# Mutating a minibinder against a bacterial globin domain-containing protein

The target is a bacterial globin domain-containing protein: MVSQKTIEIVKATAPIIKEKGEEITRRMYQIAFEERPDYKRSFETTWMQHLDGGGQAHKLAAAVYAYATHIDRLDELAKAVETIAHRHVETRILPEQYPLIGEKLLQAMKDVLQDAATDEVISAWAEAYDALANIFIQKEKAIYKQEDQELTNHLATANNTVASN

The starting minibinder is: MTEEERNFLEADSEMRFGLYLYKNGLLSKKIAKIFVRRVFTTGLSPEERLKYYPYYEQFFDAID

Modelled complex:
Amino acid sequence: MVSQKTIEIVKATAPIIKEKGEEITRRMYQIAFEERPDYKRSFETTWMQHLDGGGQAHKLAAAVYAYATHIDRLDELAKAVETIAHRHVETRILPEQYPLIGEKLLQAMKDVLQDAATDEVISAWAEAYDALANIFIQKEKAIYKQEDQELTNHLATANNTVASN
Amino acid sequence: MTEEERNFLEADSEMRFGLYLYKNGLLSKKIAKIFVRRVFTTGLSPEERLKYYPYYEQFFDAID
């Protein structure tokens, strides 16, 4: 549950995210790549293939803006959240990556927004990010569990077929 | 050998087995993708998954 103070700050900063969101997300990816250059393939398949205006940084910035404007009515984003969670499983997003990405996002906000990124603004966005990350972690955990059951059922069926033959 | 080394070797072997099954038509593409994701998510600790993520991408790529 996100505090009322955080809701107010996140909604109040949404216009800044609309204007500077892509700059923030590009900076976030830059920071992440500098920390783990061995993740080069992941970055190349996400943001580098789409740098010409349709890239992942642009898409993520739009998602951040949509979250900012809907933080107190997340049910209106339910379909988008479900779609993104399935995509995250397909691309092997892990629960332990969410805190690391959050750190990079908050640092990118500081770098881009400078004086506008007050401690109060950063604290609000940290709370907002943690709430969203937990929603995704729980949905993705359920999808992984469903996949595990599907694989288990498949292997049980294959074993029965071999034993019958 | 250390626990991390054992986990790595076991996960690597299981992924190669999954690819073998896929390439010989014994697993569909969908099931093969799920197989290698399960090996990765259950066969390694969270720290090992972060450390070895780029190495294990080769197995996902081989199915795509």

Every structure and outcome here is a computed prediction, with nothing measured at the bench.

## 1. P46→M

P46, in the binder's third helix, rests against target E96. P46→M in the binder weakens predicted binding, so the starting design remains the parent. Methionine reaches target E96 and Q97, but the pose shifts and binder L50 loses its backbone hydrogen bonds to target R36 and Y39. That loss may outweigh the added packing.

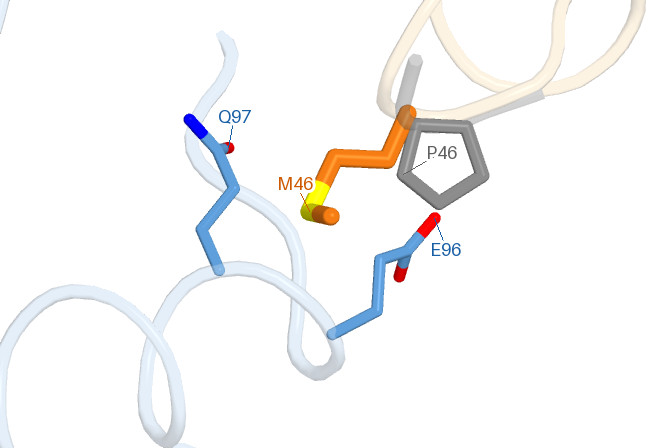
P46→M near target E96 and Q97, with the old binder overlaid on the new pose (old side chain gray, new orange, target residues blue). Only one of the repeated predictions is pictured each time, with dashes for its possible hydrogen bonds; the discussion ignores those that don't recur across predictions.

## 2. F60→D

Binder F60, also in helix 3, lies against target R92. Per the model, F60→D probably enhances recognition of the target, and this candidate becomes the parent. Aspartate still touches R92, while the salt bridge to target D148 passes from binder R38 to R37. A carboxylate plausibly suits the neighboring arginine better than a phenyl ring does.

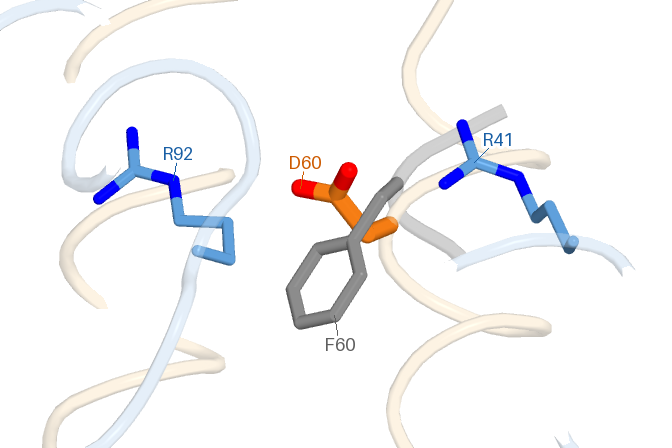
F60→D with target R41 and R92.

## 3. R49→S

In helix 3, binder R49 leans on target E96 and forms a salt bridge with it. The computed verdict on R49→S is strongly destabilizing for binding. The binder can no longer be placed reliably, probably because serine has neither the reach nor the charge to pair with the glutamate.

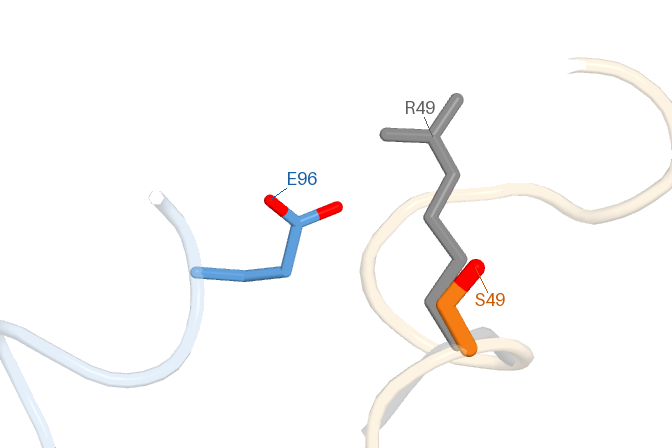
R49→S overlaid on the parent's pose, with target E96.

## 4. F35→L

Binder F35, in helix 2, contacts target L151. F35→L greatly weakens predicted binding. Leucine still meets L151, but binder R37 loses its salt bridge to target D148, which pairs with binder R38 again. The broad aromatic ring may seat this helix better than a smaller, branched side chain.

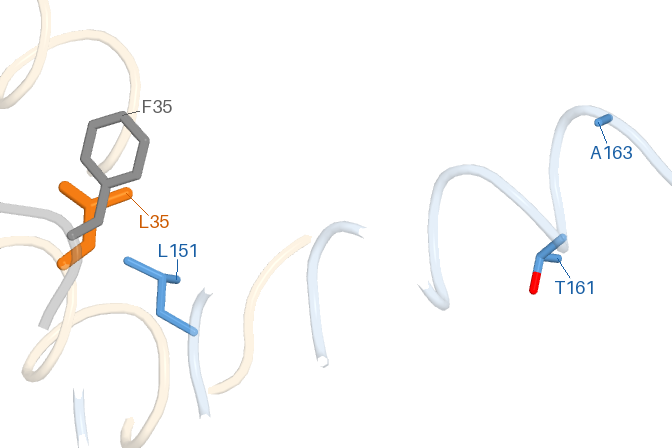
F35→L with target L151, T161 and A163.

## 5. Y53→K

Binder Y53, in helix 3, sits among target Y39, R92, L94 and Q97 and hydrogen-bonds to the R92 backbone. Per the model, Y53→K probably impairs recognition. Lysine keeps the other neighbors but loses both packing and hydrogen bonding with R92. Its flexible chain seems only a partial substitute for a ring tipped with a hydroxyl.

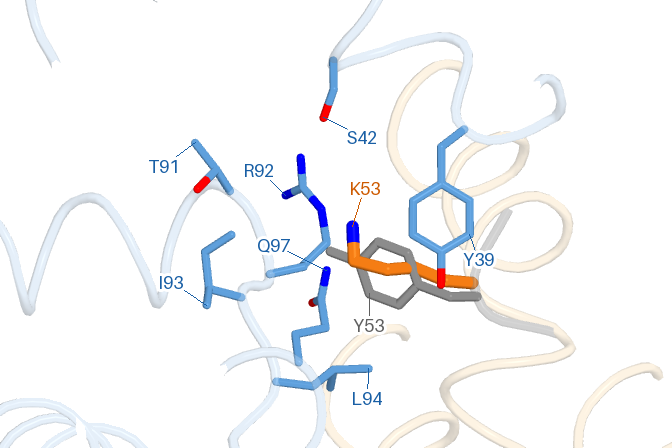
Y53→K among target residues including Y39, R92, L94 and Q97.

## 6. P54→L

The adjacent binder residue, P54, nestles against target D38 and Y39. For P54→L, the predicted verdict is severely destabilizing for binding. No dependable docking emerges, so the cause is uncertain, but leucine may be too bulky where compact proline fits.

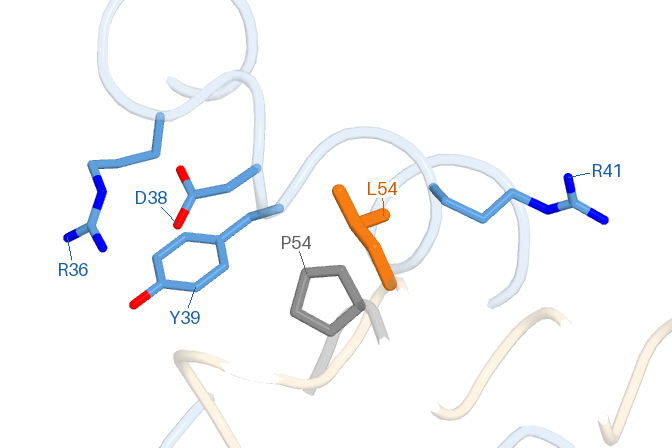
P54→L with target R36, D38, Y39 and R41.

## 7. V36→K

Binder V36, in helix 2, has no consistent contact with the target. V36→K sharply weakens modelled binding. Lysine only grazes target R92, binder R37 loses its contacts with target Y144 and D148, and binder E14 and F17 now meet the target's C-terminal stretch. A positive charge near R92, or disturbed packing within the binder, could be responsible.

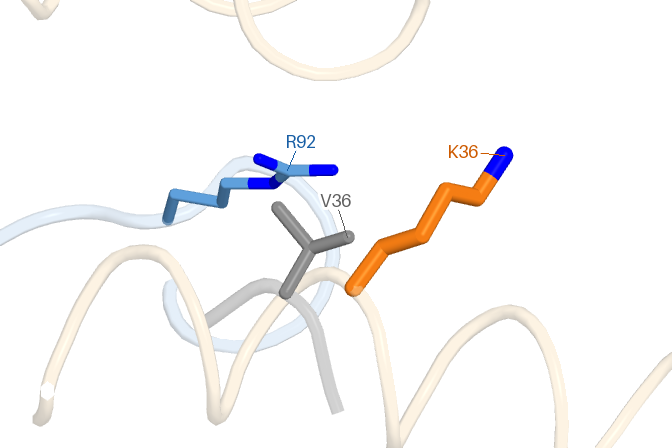
V36→K with target R92.

## 8. R49→M

This candidate returns to binder R49, the salt-bridge partner of target E96. Per the model, R49→M probably impairs recognition severely. The binder's placement again becomes uncertain. Methionine retains much of arginine's length without its charge, which suggests that reach alone is insufficient.

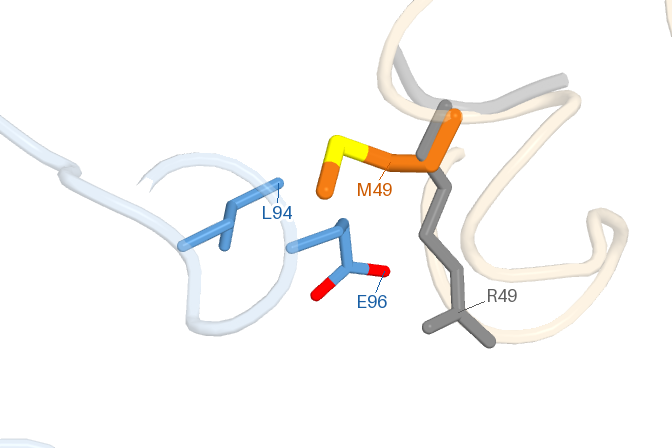
R49→M overlaid on the parent's pose, with target L94 and E96.

## 9. E57→L

Binder E57, in helix 3, touches target R41 and hydrogen-bonds to the side chain and backbone of target S42. The computed verdict on E57→L is stabilizing for binding, and the parent now carries F60→D/E57→L. Leucine gives up those bonds and merely brushes target T91 and R92, while binder R37 gains packing against R92. The contacts do not readily explain the gain, though shedding a charge may make this surface easier to desolvate.

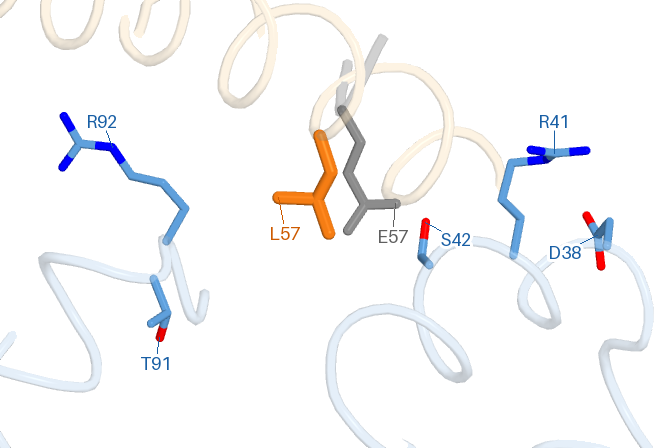
E57→L with target D38, R41, S42, T91 and R92.

## 10. R49→V

In the new parent, binder R49 still pairs with target E96. R49→V greatly weakens predicted binding, leaving no well-defined arrangement of the complex. Serine, methionine and valine differ in size and polarity, so their shared lack of positive charge is the simplest explanation.

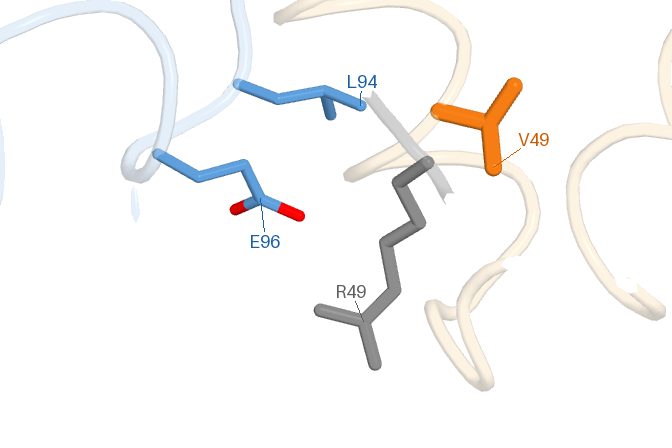
R49→V overlaid on the parent's pose, with target L94 and E96.

## 11. I31→N

Binder I31, in helix 2, lies against target E150 and H154. According to the model, I31→N probably damages recognition badly. The binder finds no convincing position on the target. Asparagine is polar and a poorer helix former, and either property could undermine the packing between these helices.

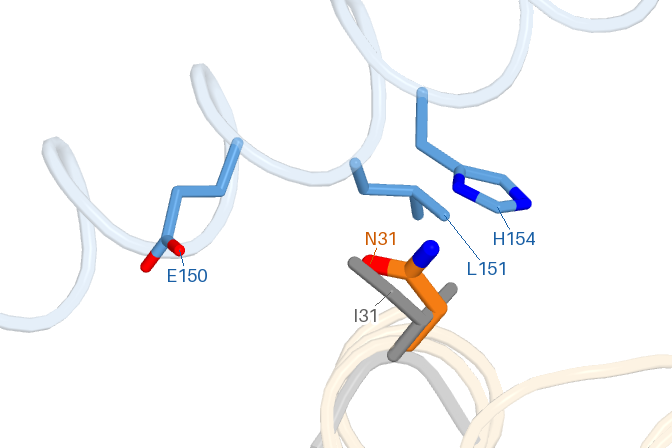
I31→N overlaid on the parent's pose, with target E150, L151 and H154.

## 12. I34→M

One turn along, binder I34 contacts target E147 and L151. The predicted verdict on I34→M is strongly destabilizing for binding. Methionine keeps both neighbors and adds target E150, while binder R37 loses contact with target R92. The longer side chain may crowd this spot despite the extra packing.

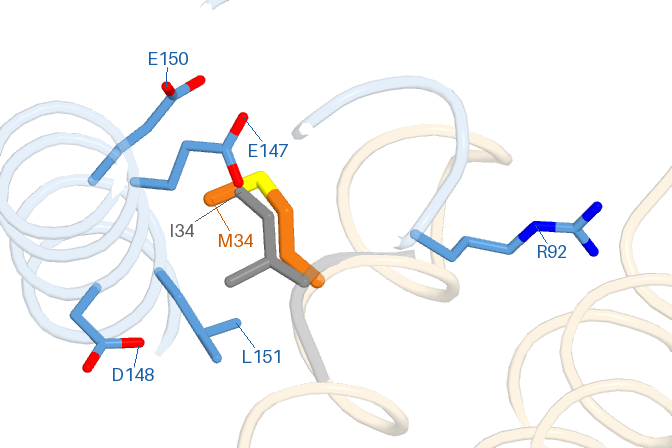
I34→M with target R92, E147, D148, E150 and L151.

## 13. F40→V

Binder F40, in helix 2, rests on L94 in a target loop. F40→V markedly weakens computed binding. Valine makes no lasting target contact, and binder R49 loses its packing against target E96. Valine is probably too short to preserve the hydrophobic contact with the loop.

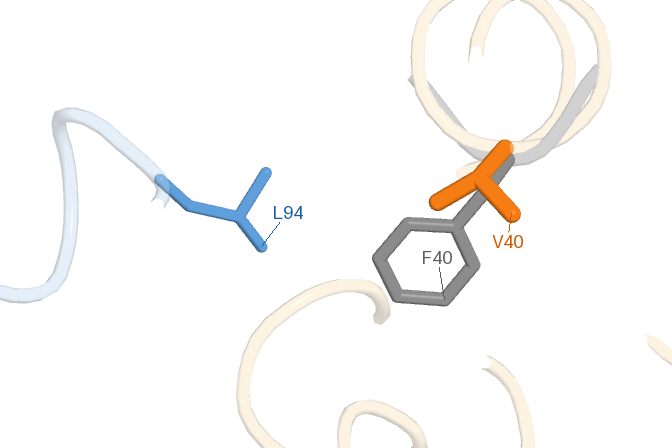
F40→V with target L94.

## 14. Y56→N

Binder Y56, in helix 3, lies against target R92. Per the model, Y56→N probably impairs recognition substantially. Asparagine hydrogen-bonds to R92 instead, and the salt bridge to target D148 moves from binder R37 to R38. An exposed hydrogen bond may be a poor exchange for an aromatic surface against arginine.

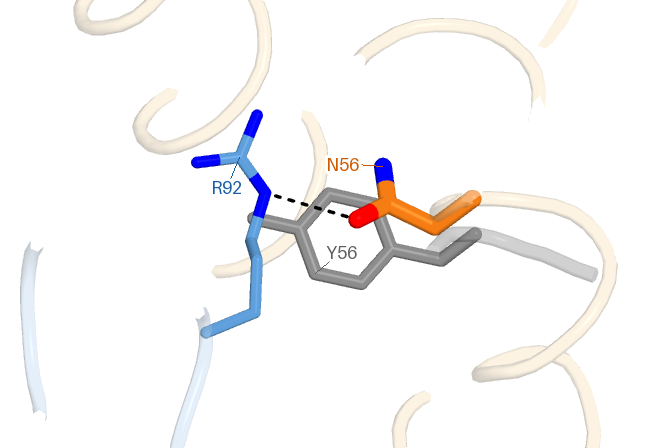
Y56→N with target R92.

## 15. I34→T

This candidate revisits binder I34, beside target E147 and L151. The modelled verdict on I34→T is stabilizing for binding, and the mutation joins the parent. Threonine keeps both contacts, and binder I31 now also reaches L151. Taken with the methionine result, this suggests that a compact, β-branched residue lets the helices settle together.

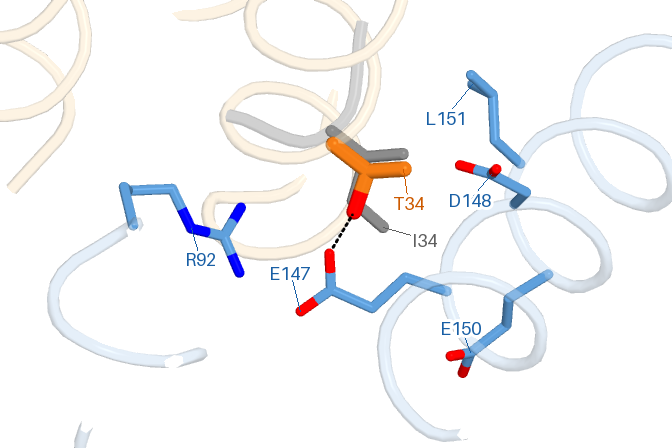
I34→T with target R92, E147, D148, E150 and L151.

## 16. L26→K

Binder L26 lies in a loop, without a persistent target contact. L26→K leaves predicted binding essentially as is, and the parent is retained. Lysine only skims target H154, so the position is probably too peripheral for this change to matter.

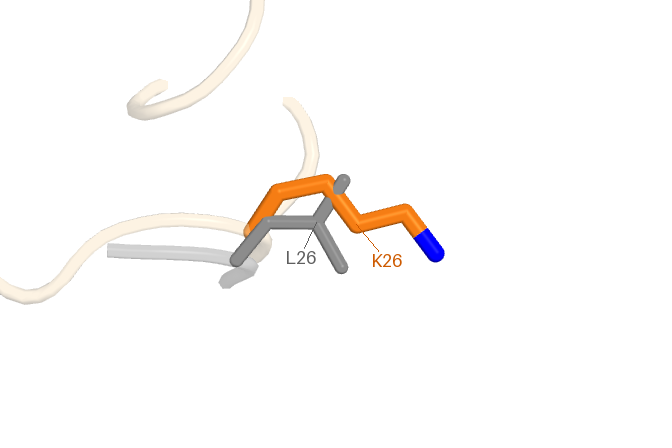
L26→K, with no target residue close enough to be drawn.

## The resulting design and what the target wants

The best design carries I34→T/E57→L/F60→D and is predicted to bind far better than the start, with a confidently modelled interface.

Its sequence is: MTEEERNFLEADSEMRFGLYLYKNGLLSKKIAKTFVRRVFTTGLSPEERLKYYPYYLQFDDAID

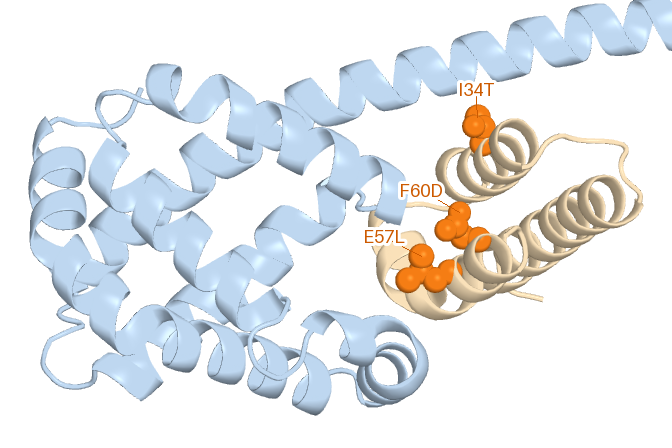
The final complex, with the target pale blue, the binder pale orange and side chains that differ from the start as orange spheres.

The predictions favor a binder whose second helix lies along the target helix bearing E147, L151 and H154. On the binder, that means hydrophobic I31, aromatic F35 and compact threonine at 34, with F40 large enough to reach target L94. Binder K30 and R37 add salt bridges to this acidic helix, though neither is tested by mutation.

On binder helix 3, the predictions favor arginine at 49 opposite target E96, compact P54 against target Y39, and tyrosines at 53 and 56 against target R92. They also prefer proline to methionine at binder position 46, leucine to glutamate at 57 and aspartate to phenylalanine at 60, although none of these holds a steady target contact in the final complex.

The changes to avoid in the binder are removing the charge at 49, replacing the aromatics at 35, 40, 53 and 56, lengthening the side chain at 34 or 54, and putting asparagine at 31 or lysine at 36.